Q: The target is a DUF695 domain-containing protein from Gammaproteobacteria: MPKISISCSNPVKDIEATKLLHKSLGWAVGNASNMLAMGERGFFYTCQLYLNDHMEHDKNIRAIIDFFQSKEIPLTIIEIGDDEEWGSIDPSNLDDIKISEELMLNELNSSGDYSD

The starting binder is a nanobody, numbered sequentially along its chain: QLQLQESGPGLVKPSETLSLTCTVSGGSINAFIVYWGWIRQPPGKGLEWIGHIGYDGPTLYNPSLENRVTISVDTSKNQFSLKLSSVTAADTAVYYCARSEFGQPEYDHRGQGTLVTVSS

Here is the predicted structure of the unmutated complex.
């Protein structure tokens, strides 16, 4: 059951991105703006897949990827295993745990159709 | 086991600055993607998020308090702190420090809490 975190690869100042974080992900507007301004270190979405709330995370991850792709804003997506904790990860090894947006979507698609 | 303990004055005069420290033991405050936060519970009311700070991430504040609140980290002491300026009786509450895996106010560890009374 992988754990996933998502940020923008570079600092972002974008009103529509701020609205996405606010309306879809529950961030207060100022905090959403601050997370986006941090770039890669501003991980604004974190979840563990294949738990009881998997379908909500599936929906949110797809919405995040779709929106930022439409704006040509690169995302950083990182993945660790079920037996790992984010607090134990050495940030100097960040590149070792990155996955592409294509791999993220393939993972979601291969787990079956949860929408209907 | 990770433990968090609040410390600081229990009584603060109106218009002064409330200052609290949280000591983290059984774990490092420098943890990647982890946020360290403050919440409070006024008498007879629900929990209110104040803000949090990540070692490697932004400082995030409740918009209703952001003009008066500062959260900071002292990595050499494995501590983080809260300063809330210009306090009034409405700031009387039990204050808790807490840990979150991420920047939303969802906490997996919390201290026992400390009562701070704002009174003349």

A: Every structure and outcome here reflects a computed prediction of the interface rather than a laboratory measurement.

Q: What does Y35R do, in the binder's CDR1?

A: Tyr35 only grazes the target's Met35 and Arg41. The swap is expected to hurt. The mutant has no reliable placement, so there are no contacts to interpret, though a positive charge near Arg41 may be unwelcome.

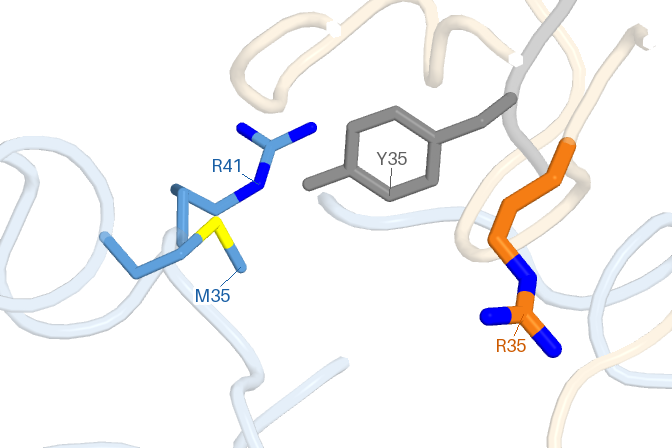
Y35R is shown with target Met35 and Arg41, with the old side chain gray, the new one orange and target residues blue. In every panel, a dashed line is a polar contact in that particular model; the text goes by what most predictions agree on, which may be fewer bonds.

Q: What about P58L in CDR2?

A: Pro58 rests against the target's helical Met35 and Met38. Leucine is expected to hurt, and leaves the docking uncertain. Proline's compact, rigid ring may help shape this loop.

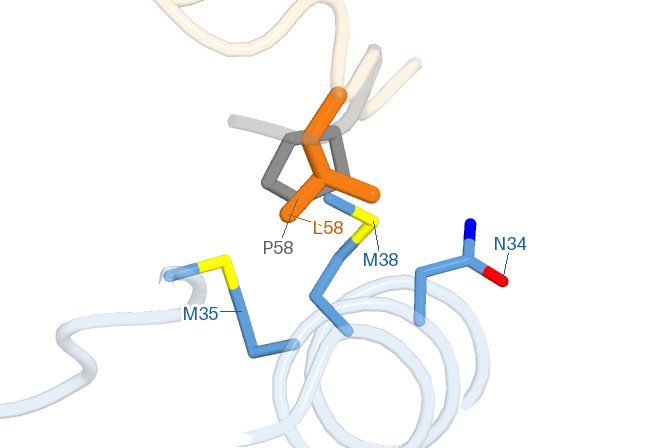
P58L is shown with target Asn34, Met35 and Met38.

Q: And Y35D/D56T, across CDR1 and CDR2?

A: Tyr35 brushes the target's Met35 and Arg41, while Asp56 forms a salt bridge with that arginine. Together the swaps are expected to hurt. No convincing complex emerges. Losing the bridge could matter, but neither swap is isolated.

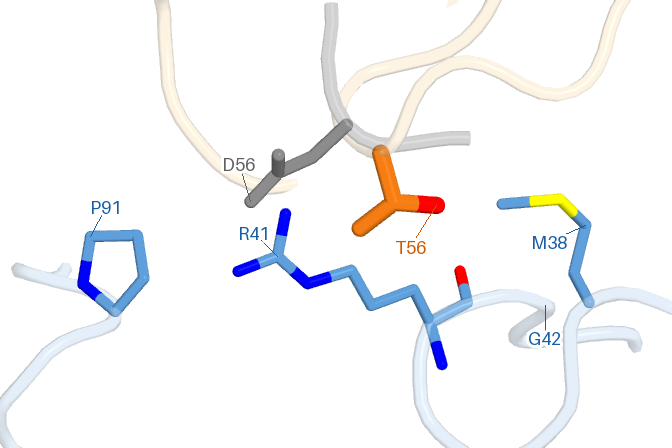
D56T is shown with target Met38, Arg41, Gly42 and Pro91.

Q: How does I33L/F102N fare?

A: In CDR1, Ile33 contacts the target's Phe43 and Trp86. In CDR3, Phe102 spreads over the target's Trp27 and Phe43 through Thr46. This pair is expected to help, and the mutant becomes the parent, the design that further swaps build on.

Leu33 keeps the same aromatic partners, Asn102 touches only Thr46, and the binder's Phe32 gains contact with Trp86. Less bulk in CDR3 may let CDR1 settle better, though either swap could be responsible.

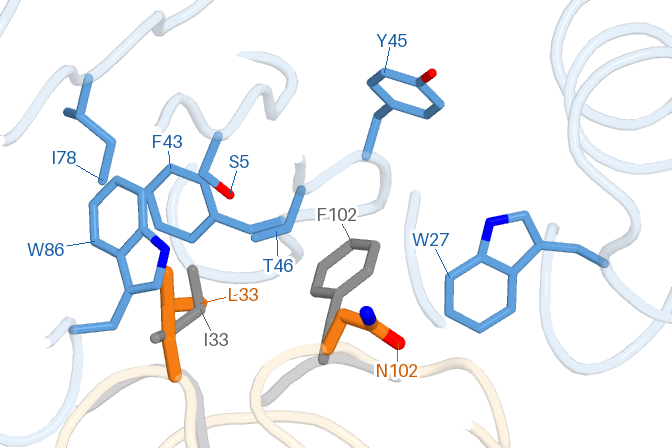
I33L/F102N is shown with target residues including Trp27, Phe43, Thr46 and Trp86.

Q: What happens with D56F?

A: Asp56 lies against the target's Arg41 and pairs with its charge. Little change is expected, so the parent stays. Phe56 meets the target's Pro91 instead, and that nonpolar contact may offset the lost salt bridge.

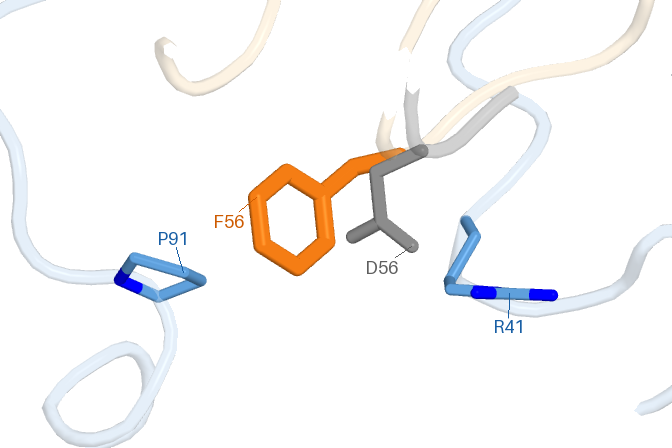
D56F is shown with target Arg41 and Pro91.

Q: And Q104T in CDR3?

A: Gln104 hydrogen-bonds to the backbone of the target's Leu25 and leans on Trp27. Threonine is expected to hurt here. It keeps the Trp27 contact but loses the bond, probably for lack of reach. The binder's Pro58 also parts from the target's Met35.

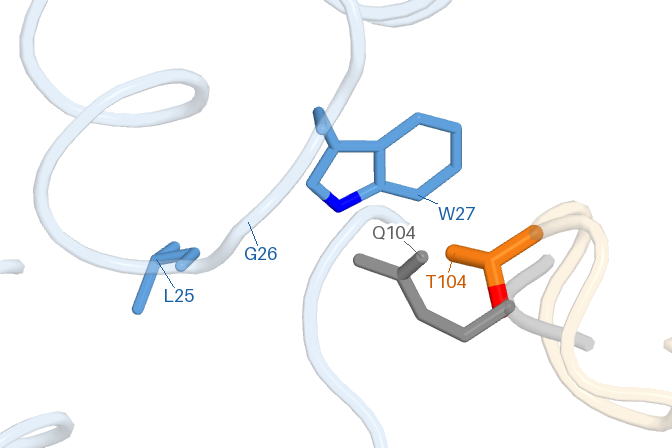
Q104T is shown with target Leu25, Gly26 and Trp27.

Q: What does Y35N do?

A: In this parent, Tyr35 just skims the target's Met35. The swap is expected to help and is carried forward. Asn35 has no consistent partner, but the binder shifts: its Pro58 moves from the target's Met35 and Met38 to Trp27 and Asn31, and its Arg99 gains a salt bridge with the target's Glu85. The binder's Asp56 stops packing against Arg41 while keeping their charge pairing.

Given the arginine and aspartate mutants, a small, neutral side chain may be what permits this arrangement.

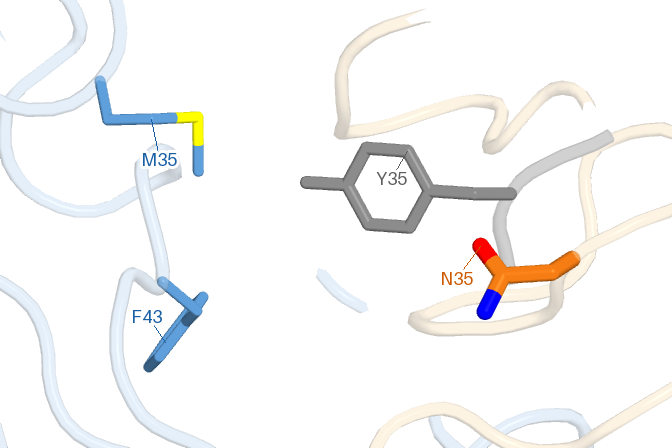
Y35N is shown with target Met35 and Phe43.

Q: How about D56N on that parent?

A: Asp56 still has its salt bridge to the target's Arg41. Replacing it with asparagine is expected to help, giving a new parent. Asn56 nestles against the target's Met38 and hydrogen-bonds to the Arg41 backbone. An amide can donate a hydrogen bond where a carboxylate cannot, which may explain the gain. It comes despite the binder's Glu101 now lying near the like-charged target Glu85.

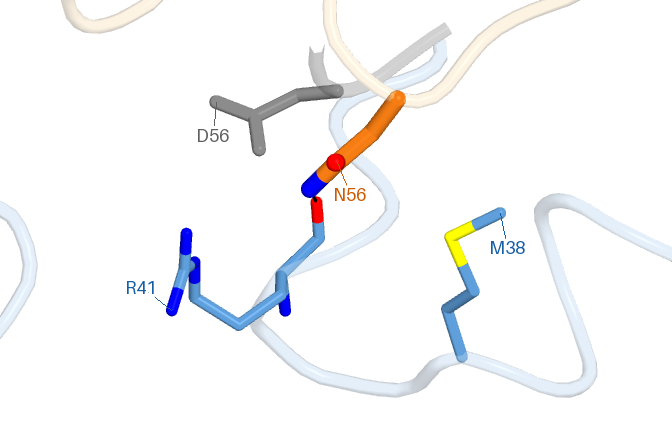
D56N is shown with target Met38 and Arg41.

Q: And N56I at the same position?

A: Asn56 touches the target's Met38 and bonds to the backbone of Arg41. Isoleucine is expected to hurt. It contacts the target's Met35, Met38 and Arg41, but its side chain cannot hydrogen-bond, suggesting that the bond is worth more than extra packing.

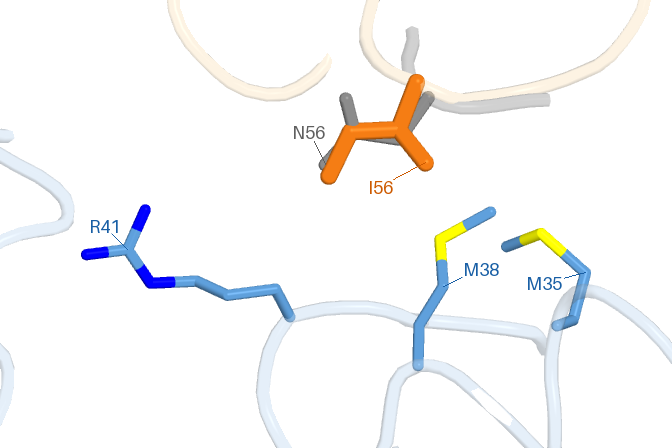
N56I is shown with target Met35, Met38 and Arg41.

Q: What comes of G103E in CDR3?

A: Gly103 sits lightly against the target strand carrying Thr46, Cys47 and Gln48. This swap is expected to hurt. Glu103 finds no lasting contact, and the binder's Gln104 loses the hydrogen bond it makes to Gln48 in the parent. The loop may need glycine's small size or flexibility.

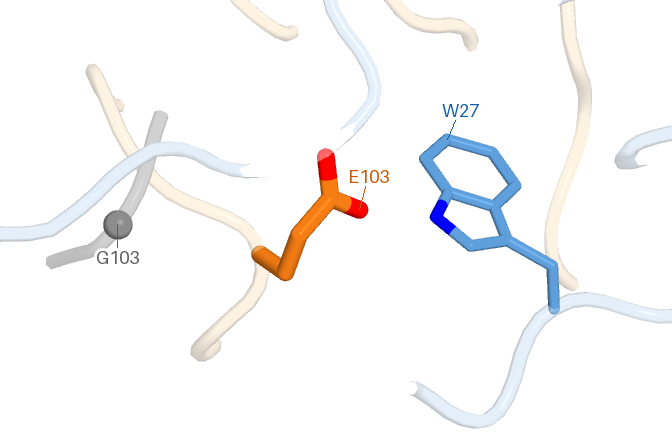
G103E is shown with target Trp27.

Q: What about E101D/G103H?

A: Glu101 forms a salt bridge with the target's Lys3, lies against Glu85 and Trp86, and bonds to the Trp86 backbone. Gly103 skirts the target's Thr46 through Gln48. The pair is expected to hurt badly.

Asp101 hardly reaches Glu85 and Trp86, His103 presses on Thr46 and Cys47, and the binder's Gln104 loses its bond to Gln48. Aspartate may be too short and histidine too bulky, but their effects cannot be separated.

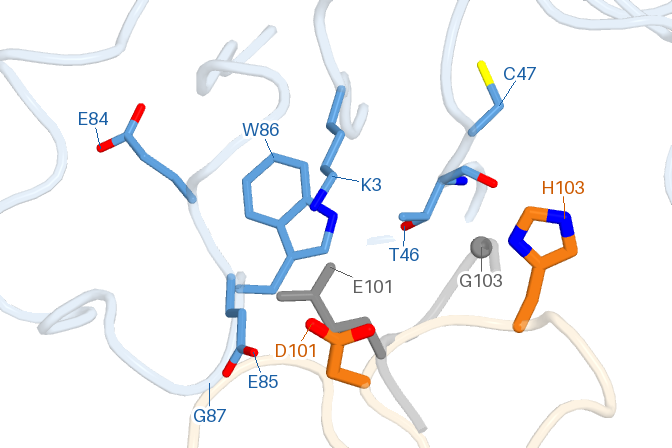
E101D/G103H is shown with target residues including Lys3, Thr46, Cys47, Glu85 and Trp86.

Q: How does F32L in CDR1 turn out?

A: Phe32 sits among the target's Phe43, Ile78, Trp86, Ile89, Pro91 and Leu94, with a hydrogen bond between its backbone and that of Gly87. On its own, this swap is expected to hurt greatly.

Leu32 retains only Ile89. In the binder's CDR3, Glu101, Asn102 and Gln104 lose their respective target partners Lys3, Thr46 and Gln48, and Asp108 approaches the target's like-charged Glu85. Leucine probably cannot fill this hydrophobic pocket, where the aromatic ring seems to anchor the wider interface.

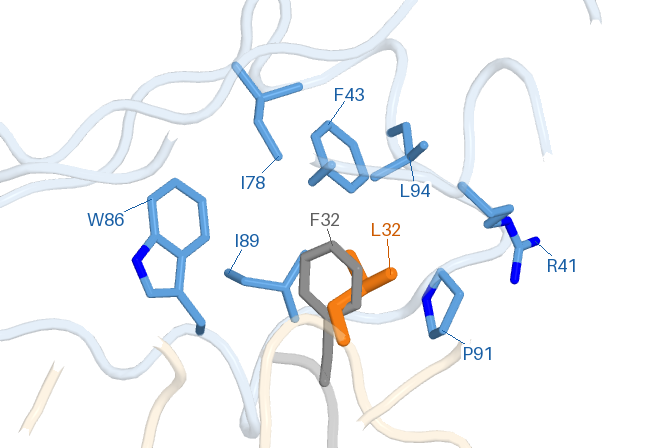
F32L is shown with target residues including Phe43, Ile78, Trp86, Ile89, Pro91 and Leu94.

Q: What does Q104T do in the present parent?

A: Gln104 now hydrogen-bonds to the target's Gln48. This time the swap is expected to make little difference, and the parent stays. Thr104 has no stable contact, so this bond appears more dispensable than the earlier one to the target's Leu25. The cost of a swap can depend on the pose.

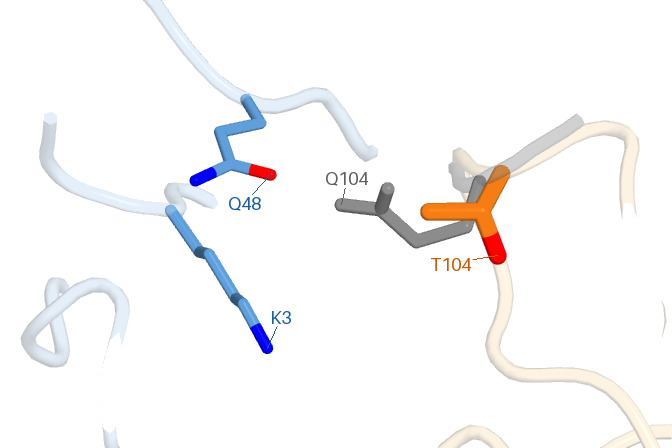
Q104T is shown with target Lys3 and Gln48.

Q: And R99T/N102D, both in CDR3?

A: Arg99 pairs with the target's Glu85, and Asn102 touches the target's Thr46. These swaps are expected to hurt severely. Thr99 makes no regular contact, Asp102 keeps Thr46 and adds a hydrogen bond to it, and the binder's Phe32 loses the target's Leu94. The missing salt bridge is a plausible cause, although the new negative charge may contribute.

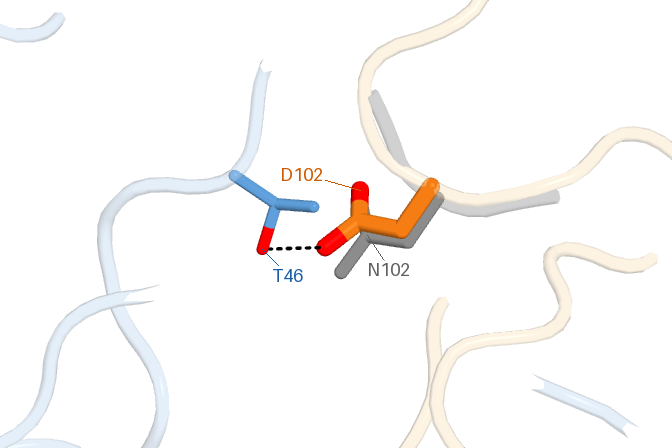
N102D is shown with target Thr46.

Q: What about Y55R/G103S?

A: Tyr55 in CDR2 grazes the target's Pro91, and Gly103 brushes the target's Thr46 through Gln48. The combination is expected to hurt a great deal. The mutant cannot be placed with confidence, so contacts do not explain the result or single out either swap.

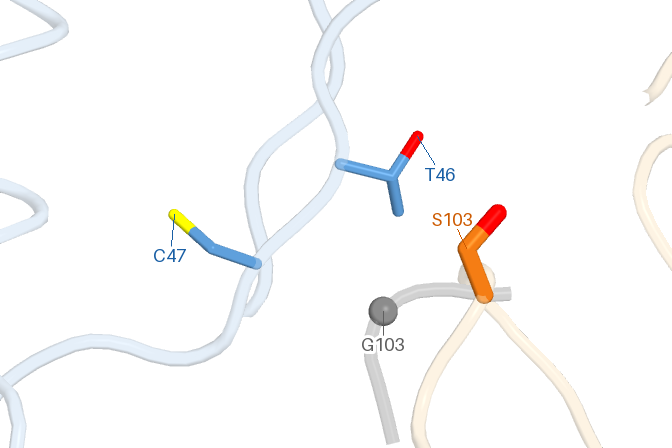
G103S is shown with target Thr46 and Cys47.

Q: How does V34I in CDR1 fare?

A: Val34 only just reaches the target's Gly87. Isoleucine is expected to help, and this mutant becomes the parent. Ile34 rests against Gly87, its extra carbon probably closing a small gap beside a residue with no side chain.

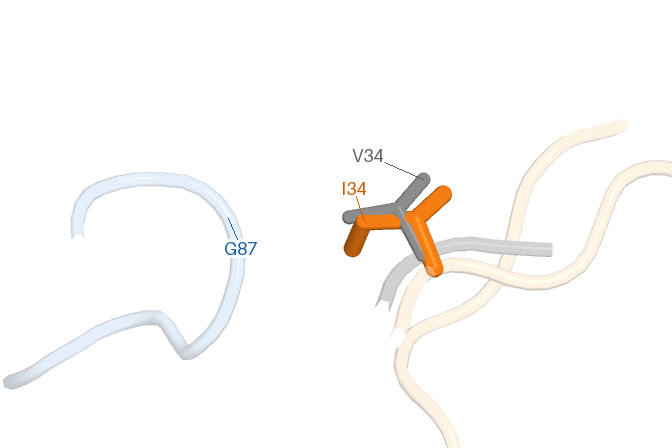
V34I is shown with target Gly87.

Q: And A31L/G103A?

A: Ala31 in CDR1 has faint contact with the target's Gly87, as Gly103 does with the target's Thr46 through Gln48. The pair is expected to hurt sharply.

Leu31 meets Gly87, Ala103 meets the target's Trp27, and the binder shifts. Its Pro58 trades Trp27 for the target's Met38, its Leu60 gains Trp27 and Asn31, and its Asn56 loses both Met38 and the bond to the Arg41 backbone. Added bulk at either site may pull CDR2 out of position.

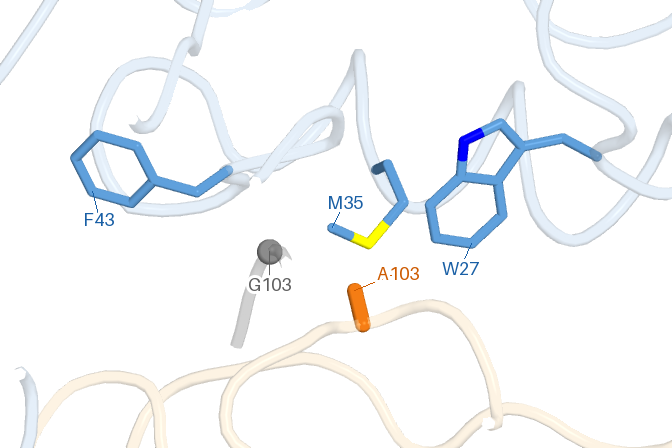
G103A is shown with target Trp27, Met35 and Phe43.

Q: Which design comes out best overall?

A: It carries I33L/V34I/Y35N/D56N/F102N and is predicted to be far better than the start, with a confidently modelled interface: QLQLQESGPGLVKPSETLSLTCTVSGGSINAFLINWGWIRQPPGKGLEWIGHIGYNGPTLYNPSLENRVTISVDTSKNQFSLKLSSVTAADTAVYYCARSENGQPEYDHRGQGTLVTVSS

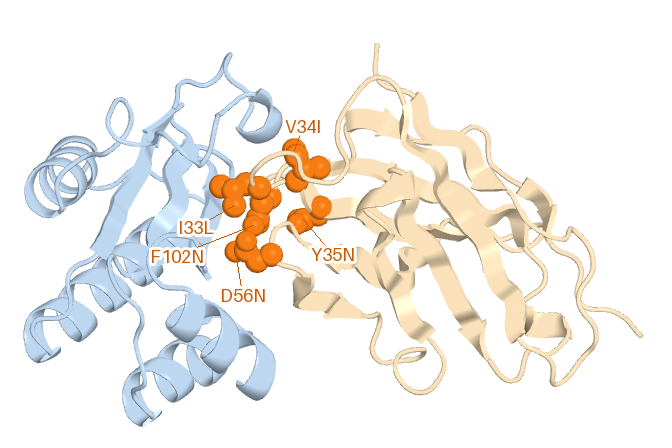
The whole final complex is shown with the target pale blue, the binder pale orange and side chains that differ from the start as orange spheres.

Q: So what does this target want from a binder?

A: The predictions favor a hydrophobic anchor in CDR1: aromatic Phe32 in the pocket around the target's Phe43 and Trp86, Leu33 beside it, and Ile34 against the target's Gly87. Binder position 35 does best with a small, neutral asparagine.

In CDR2, they favor an amide at 56 that can bond to the target's Arg41 backbone, and proline at 58, which lies against the target's Trp27 and Asn31. The binder's Tyr55 and the backbone of its Thr59 add modelled hydrogen bonds to Arg41 and Asn31, respectively.

In CDR3, they favor long charged side chains, with Arg99 reaching the target's Glu85 and Glu101 reaching its Lys3, plus Asn102 against its Thr46, though that evidence comes from paired swaps. Gln104 bonds to the target's Gln48 but appears replaceable by threonine in that arrangement.

They argue against shrinking the binder's Phe32, putting a charge at 35, or trading the amide at 56 for hydrophobic bulk. Gly103 also looks best left alone: despite its faint contacts, every mutant that gives it a side chain, alone or with another swap, is predicted to be worse.